Engineer: The target is Terminal flower 1, from seed plants: MAKVSDPLVVGRVIGDVIESFSPTVKMTVTYNSNVKDIKSNSSQGQSLKQVYNGHELFPSAVTMKPKVEVHGGDMRSFFTLIMTDPDVPGPSDPYLREHLHWIVTDIPGTTDASFGREVVNYEMPRPNIGIHRFVFLLFKQNRRETVITVPSSRDRFSTRKFAEENELGLPVAAVFFNAQRETAARRR

The starting design is a helical minibinder: MTKSEIEKAIAELGSSDADYDQYMELYQIVFSSGDEELFDQYMKLYAEFEKEVIEEEKEEEEQ

A model of the two together, with the target as the first chain:
């Protein structure tokens, strides 16, 4: 009788960022954290950090954009990737919710974000106040070049409104990680 | 951990001089439980901790 709610519900990604949805595509988000491997004798594979719901990553591990793989659809399906932080400037009073970190459009199914069009450049997470959620959202496009609007600001971005304006519907995949300000005491 | 044990851990953290790392550690336990009520309790505690840290940082800047 172990009852475990959806991690996206528990973590309030459903609610704060998006509506409830049915996942139809598997999305894998992987960061290459070479900085931490400088002190080890391995600079390959072992520095790769896959994003799992609710897990913590250090800001130093996420300075460069990750590989975002789309396991589903086919080469004629196109996807939009959005990365946001709903916890700006901090999670207890997020009056700038959401801060937009990345938008990549026209990602062909069965490929990864590097095959898409980067509409909003990756901005590395720099959480200052509290523990922030960094949310990756994948939407299936109706056609190539469905996304026609570019946000004028990264702050007070609305994933819901953006998806509605660009006819993206509900997400087909989502995952998030947590991060907080990195201090010298936490760098081990 | 049982729900009761997690509730006790939340209470103990709130009455201690914990730091962000200790809050993140408990976050993982509470989040992994899948219990939305426990998560709400944790987030209330976290919000109070965050407020205290912000106030302390403001006072240090004013010194």
């Amino acid at each position: 009788m172990a009852k475990v709610s959806d991690p996206l519900v528990v973590g309030r990604v459903i609610g704060d960022v998006i509506e409830s949805f049915s996942p139809t595509v598997k999305m894998t988000v992987t960061y290459n954290s070479n900085v931490k491997d400088i002190k080890s004798n391995s600079s390959q594979g072992q520095s790769l950090k896959q994003v799992y719901n609710g897990h913590e990553l250090f800001p130093s591990a996420v300075t460069m954009k990750p590989k975002v793989e789309v396991h589903g659809g086919d080469m004629r399906s196109f996807f939009t990737l959005i990365m946001t932080d709903p916890d700006v400037p901090g999670p207890s009073d997020p009056y700038l919710r959401e801060h937009l970190h990345w938008i990549v459009t026209d990602i062909p199914g069965t490929t990864d974000a590097s095959f898409g069009r980067e509409v909003v450049n990756y901005e590395m997470p720099r959480p200052n106040i509290g523990i922030h959620r960094f949310v990756f959202l994948l939407f299936k496009q109706n056609r190539r070049e469905t996304v026609i609007t570019v946000p004028s600001s990264r702050d007070r971005f609305s994933t819901r409104k953006f998806a509605e304006e660009n006819e993206l519907g509900l997400p087909v995949a989502a995952v998030f990680f947590n991060a907080q300000r990195e201090t010298a005491a936490r760098r081990r | 951990m049982t729900k009761s044990e997690i509730e006790k851990a939340i209470a103990e953290l709130g009455s201690s001089d914990a730091d962000y790392d200790q809050y993140m550690e408990l976050y993982q336990i509470v989040f992994s439980s899948g219990d939305e009520e426990l998560f709400d309790q944790y987030m209330k505690l976290y919000a109070e901790f965050e407020k205290e840290v912000i106030e302390e940082e403001k006072e240090e800047e004013e010194q």

How does it sit?

Analyst: It has no reliably predicted placement on the target. Every structure and outcome here comes from computation, with no assay behind it.

Engineer: The first variant makes A9L, L13Q and S15K in binder helix 1, where no contacts can be assigned yet. Is binding gained or reduced?

Analyst: Gained, by prediction, so this becomes the parent. None of the new residues touches the target steadily, so the contacts don't explain the gain.

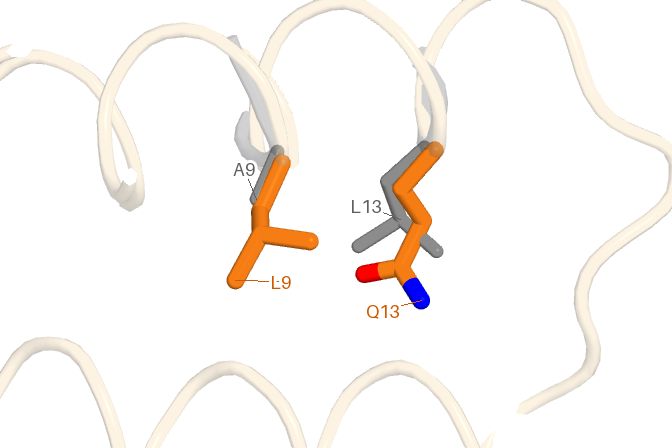
A9L and L13Q, with old side chains gray and new ones orange; target residues, blue in these close-ups, are too distant to appear. Only one of the repeated predictions is pictured each time, with dashes for its possible hydrogen bonds; some don't hold up in repeat predictions, and the text doesn't count them.

Engineer: Next are Q28E, Y46D and A47S. Q28 in helix 2 hydrogen-bonds to the target's G54 backbone. In helix 3, Y46 lies against target P91, G130 and I131, bonding to the I131 backbone, and A47 grazes target S92. Is complex formation favoured?

Analyst: Strongly disfavoured in the prediction, with no dependable pose. Aspartate lacks tyrosine's reach and surface, and glutamate loses glutamine's hydrogen-bond donor; either could matter.

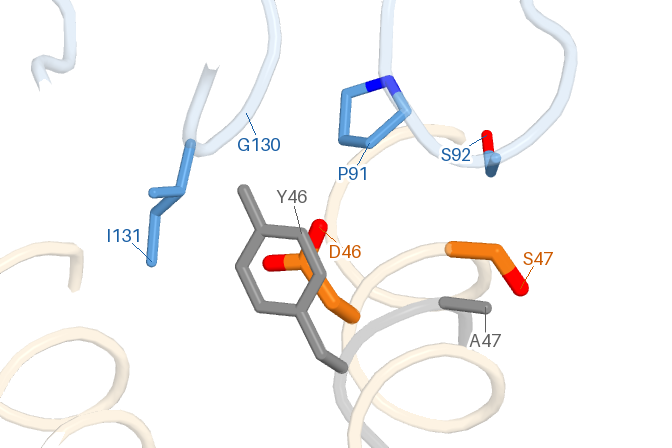
Y46D and A47S beside target P91, S92, G130 and I131.

Engineer: Take F31E, V53A and E57M. F31 nestles among target P7, V10, G11, N53, G54 and F176, V53 has no steady partner, and E57 pairs with target R181. Is binding diminished?

Analyst: Yes, predicted binding falls sharply and the placement becomes uncertain. A charge probably suits F31's largely nonpolar site poorly, though methionine also forfeits a salt bridge.

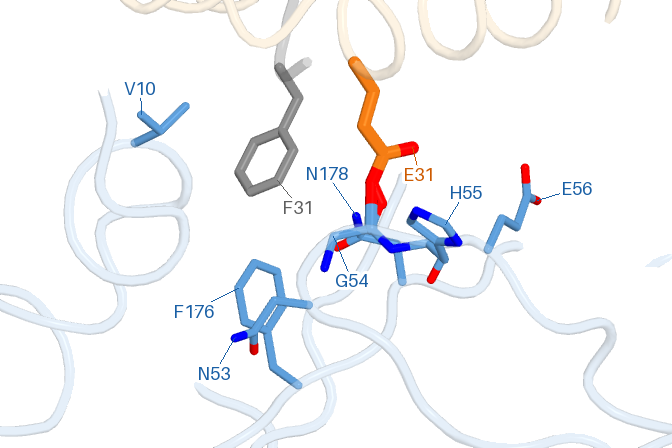
F31E near target V10, N53, G54 and F176.

Engineer: What about Q28R, F39Y and K58E? Q28 bonds to target G54, F39 in helix 3 rests on target V10 and G11, and K58 has no lasting contact.

Analyst: Predicted binding is greatly reduced, and no clear pose emerges. Arginine may be too long for the backbone bond, or tyrosine's hydroxyl may be unwelcome beside valine.

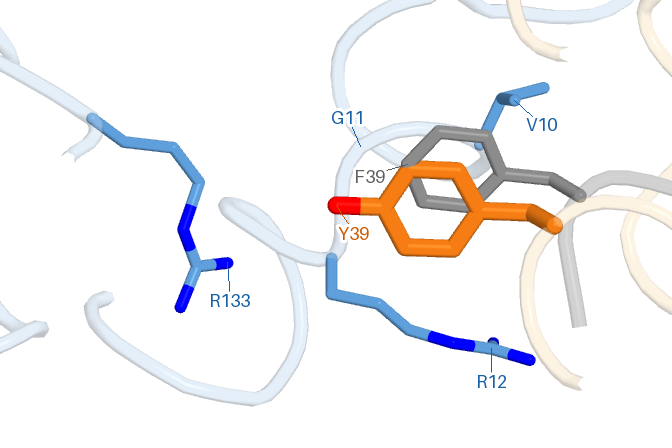
F39Y beside target V10, G11 and R12.

Engineer: Is complex formation favoured by Q28V, E36R and F49Y? Besides Q28's bond, E36 hydrogen-bonds to target S5 and leans on V9 and V10, while F49 brushes target R188.

Analyst: It is predicted to be heavily disfavoured, without a settled placement. Valine's side chain cannot hydrogen-bond and position 36 reverses charge, but their effects can't be separated.

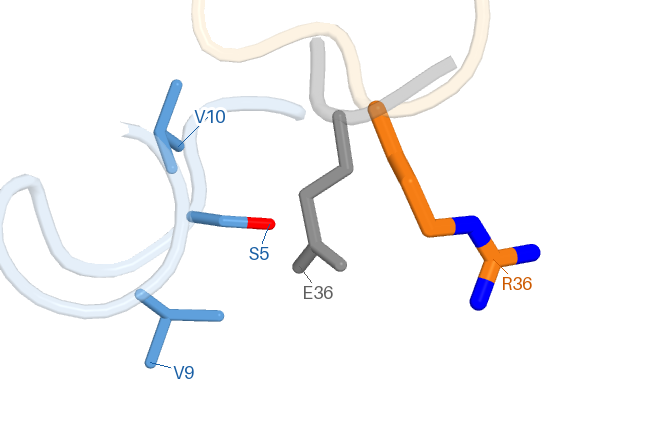
E36R, laid onto the parent's pose, by target S5, V9 and V10.

Engineer: Now M24I and F49G. M24 in helix 2 fits against target E56, I131 and Q180; F49 just reaches target R188. Is binding diminished?

Analyst: Yes, severely in the model, which cannot place the binder reliably. Branched isoleucine may fit worse than flexible methionine, and glycine may weaken helix 3.

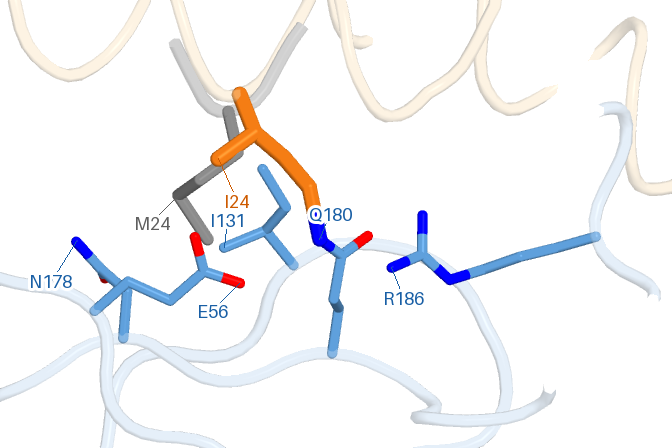
M24I among target E56, I131, N178 and Q180.

Engineer: M24L and F39L put leucine at that same methionine site and at the ring lying on target V10 and G11. Gained or reduced?

Analyst: Much reduced, as computed, with the pose in doubt. Both positions stay hydrophobic, suggesting that shape matters at one or both.

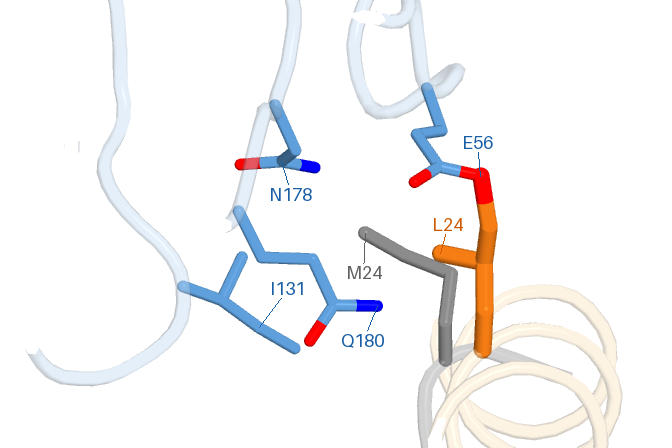
M24L among target E56, I131, N178 and Q180.

Engineer: Consider Y20T, Y27A and E57Q. In helix 2, Y20 touches target G130 and Y27 hydrogen-bonds and packs with target N178. E57 pairs with target R181. What happens to complex formation?

Analyst: It is modelled as strongly disfavoured, with no trustworthy arrangement. Lost aromatic surface and a neutralised charge are both plausible causes.

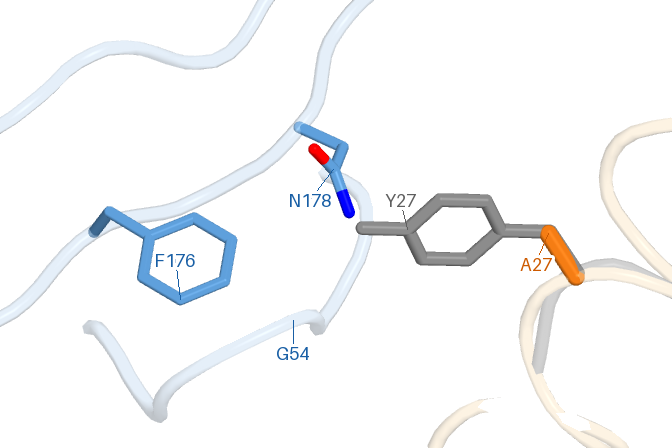
Y27A, overlaid on the parent's pose, near target G54, F176 and N178.

Engineer: Is binding diminished with M24Q, F31N and G34F? M24 meets target I131 and its neighbours, F31 sits between target V10 and F176, and loop residue G34 bonds backbone to backbone with target S5.

Analyst: Yes, the predicted loss is large and the pose is unresolved. Polar amides may pack poorly at these sites, and phenylalanine may strain a turn that suits glycine.

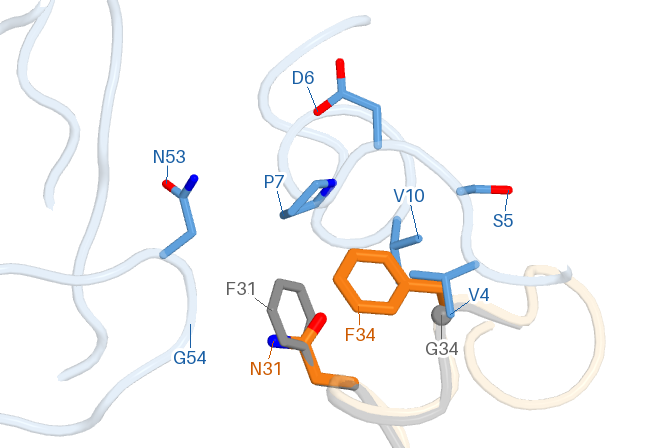
F31N and G34F, laid onto the parent's pose, near target S5, P7, V10 and G54.

Engineer: Q28S and F49D change the glutamine bonded to target G54 and the ring skimming target R188. Gained or reduced?

Analyst: Expected binding is sharply reduced, and the placement is unreliable. Serine is probably too short for that bond. Aspartate could in principle pair with arginine, but the ring may also support the binder's own fold.

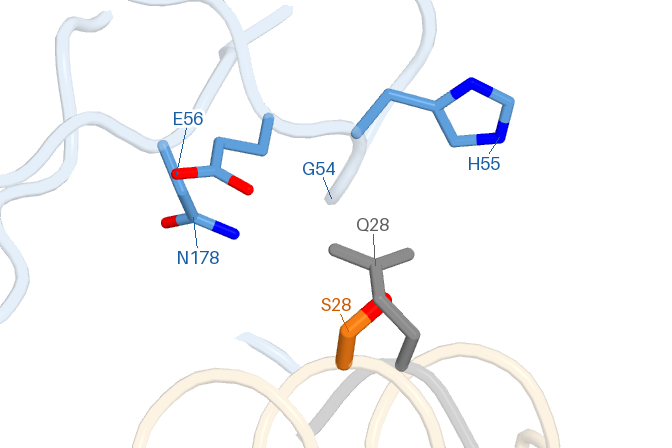
Q28S, overlaid on the parent's pose, by target G54, H55 and E56.

Engineer: Is complex formation favoured by S4E in helix 1 and Q22D in helix 2? Neither old residue holds a steady target contact.

Analyst: Strongly favoured in the prediction, making this the parent. Neither new residue contacts the target steadily either. However, binder D19 now meets target R188, and binder Y20 adds packing with target I131 and a backbone bond to R188. Extra negative charge may suit the target's arginine-rich tail, though that is an inference.

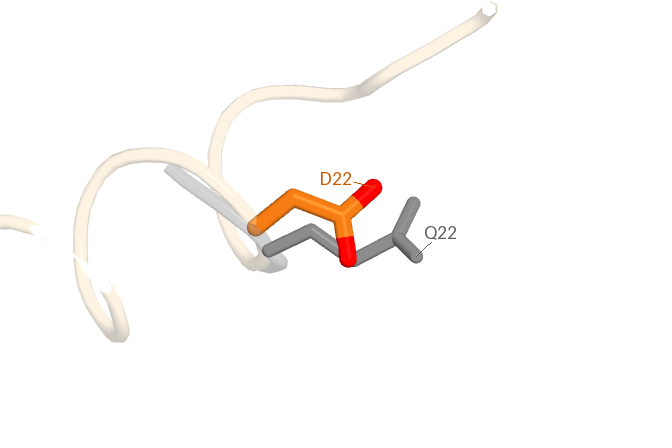
Q22D, with no target residue near enough to draw.

Engineer: Then come D40E and A47S in helix 3. D40 forms a salt bridge with target R12, and A47 grazes target S92. Is binding diminished?

Analyst: No, predicted binding is about the same, and the parent stays. S47 still grazes S92, while E40 only brushes R12, so that bridge seems dispensable. This also points toward Q28E or Y46D for the earlier loss involving A47S.

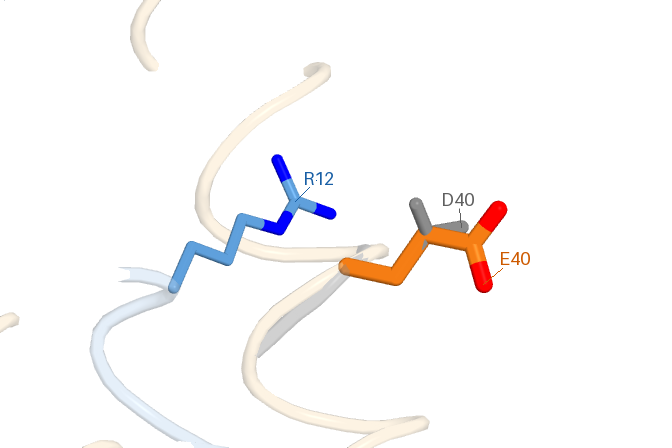
D40E beside target R12.

Engineer: How about Q28F, F39W and F49A? Q28 bonds to target G54, F39 covers target V10, G11 and R12, and F49 now lies against target R188.

Analyst: Computed binding is greatly reduced, with no convincing pose. Position 28 loses its donor, tryptophan may crowd its site, and alanine offers little packing; any could contribute.

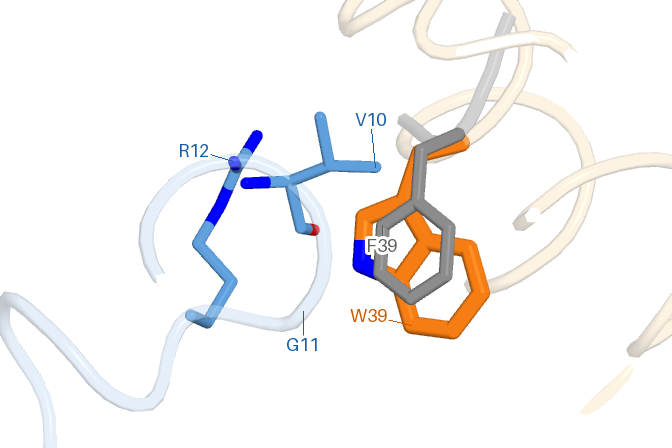
F39W beside target V10, G11 and R12.

Engineer: Is complex formation favoured by Y20L, F31W and F49W? Y20 contacts target G130, I131, R186 and R188, F31 occupies the site by target F176, and F49 rests on target R188.

Analyst: The prediction strongly disfavours it and leaves the placement uncertain. Aromatic character alone may not suffice at 31 or 49, although losing the tyrosine could also explain it.

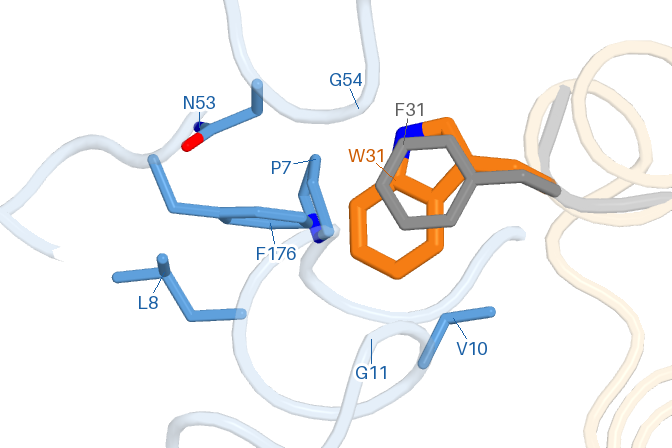
F31W, laid onto the parent's pose, among target P7, V10, G54 and F176.

Engineer: Take A18Q and Y23R. The backbone of loop residue A18 bonds to target R188, and Y23 lightly touches target I131. Is binding diminished?

Analyst: Yes, markedly, by prediction. R23 still brushes I131, but Q18 has no steady contact. Binder D17 loses its bridge to target R188, and binder Y20 leaves target G130 and I131. New contacts, including binder M24 with target Q180 and binder Y27 with target I131, don't compensate. The added positive charge may unsettle the target's tail.

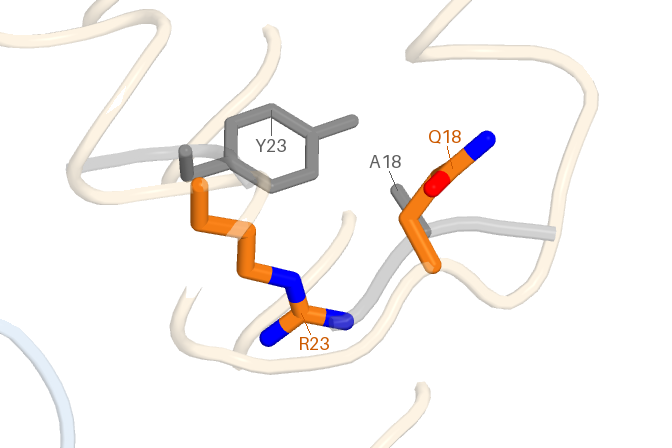
Y23R and A18Q, with no target residue close enough to show.

Engineer: Next are M1R, E36R and E52K. M1 has no steady partner, E36 engages target S5, V9 and V10, and E52 pairs with target R188. Gained or reduced?

Analyst: Greatly reduced in the model. R36 bonds to the target's V9 backbone and touches V10, but sits near positively charged target R12. R1 and K52 hold no steady contacts. Binder D17, A18 and D19 all release target R188, although binder D21 gains packing with target R186. Charge repulsion is a likely reason.

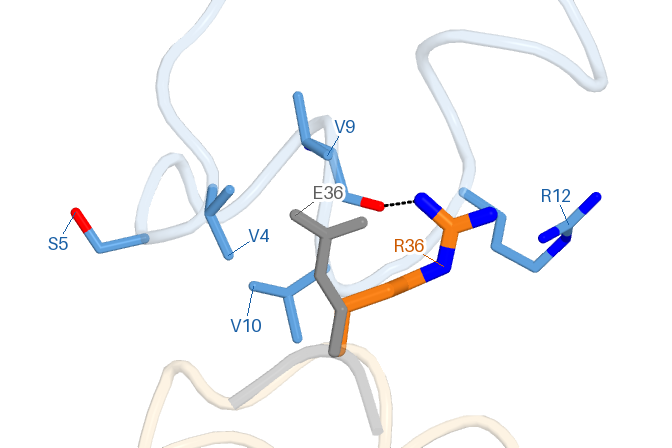
E36R near target S5, V9, V10 and R12.

Engineer: Is complex formation favoured by Y20V, F49L and E50R? Y20 and F49 both contact target R188, with Y20 also on target G130 and I131. E50 lies along target P91, S92 and I129, hydrogen-bonding to the S92 backbone and side chain.

Analyst: It is computed to be heavily disfavoured, with no reliable pose. The smaller side chains probably cover less surface, and arginine cannot replace glutamate as a hydrogen-bond acceptor.

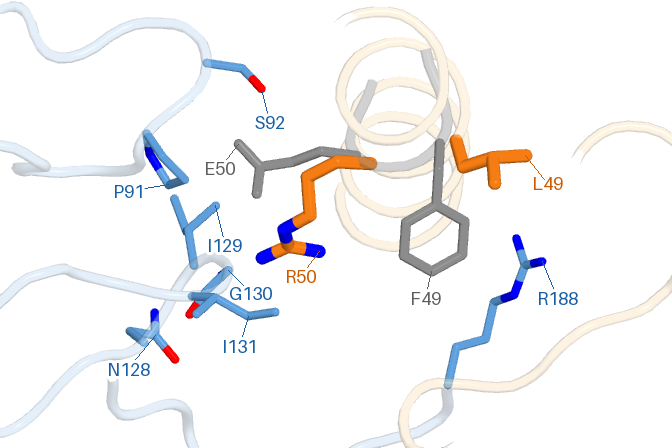
E50R and F49L, overlaid on the parent's pose, near target P91, S92, I129 and R188.

Engineer: Which design is best overall?

Analyst: The one carrying S4E, A9L, L13Q, S15K and Q22D. It has a confidently modelled interface and far better predicted binding than the start: MTKEEIEKLIAEQGKSDADYDDYMELYQIVFSSGDEELFDQYMKLYAEFEKEVIEEEKEEEEQ

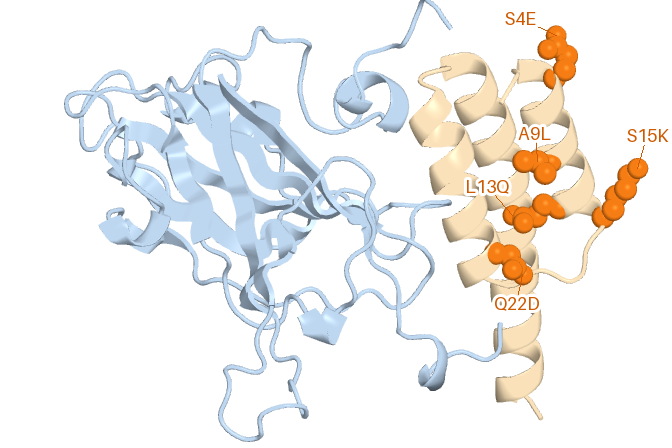
The final complex, with the target pale blue, the binder pale orange and side chains differing from the start as orange spheres.

Engineer: So what does this target want?

Analyst: The predictions favour binder helices 2 and 3 carrying the interface. They favour phenylalanine at 31 and 39 over the target's V10 and G11, and at 49 against its R188. Binder Y20, flexible M24 and Y46 gather around target I131. Hydrogen bonds link binder Y27 to target N178, Q28 to target G54, G34 and E36 to target S5, and E50 to target S92.

They also favour acidic partners for the target's arginines: binder D17, E52 and E56 for R188, D21 for R186, E57 for R181 and E60 for R187. Binder positions 40 and 47 tolerate conservative substitutions, and the gains come from positions without steady target contact.

Avoid adding positive charge near those arginines, resizing the packed side chains or making them polar, and replacing Q28. Since the substitutions all come in groups, no single position's importance is established.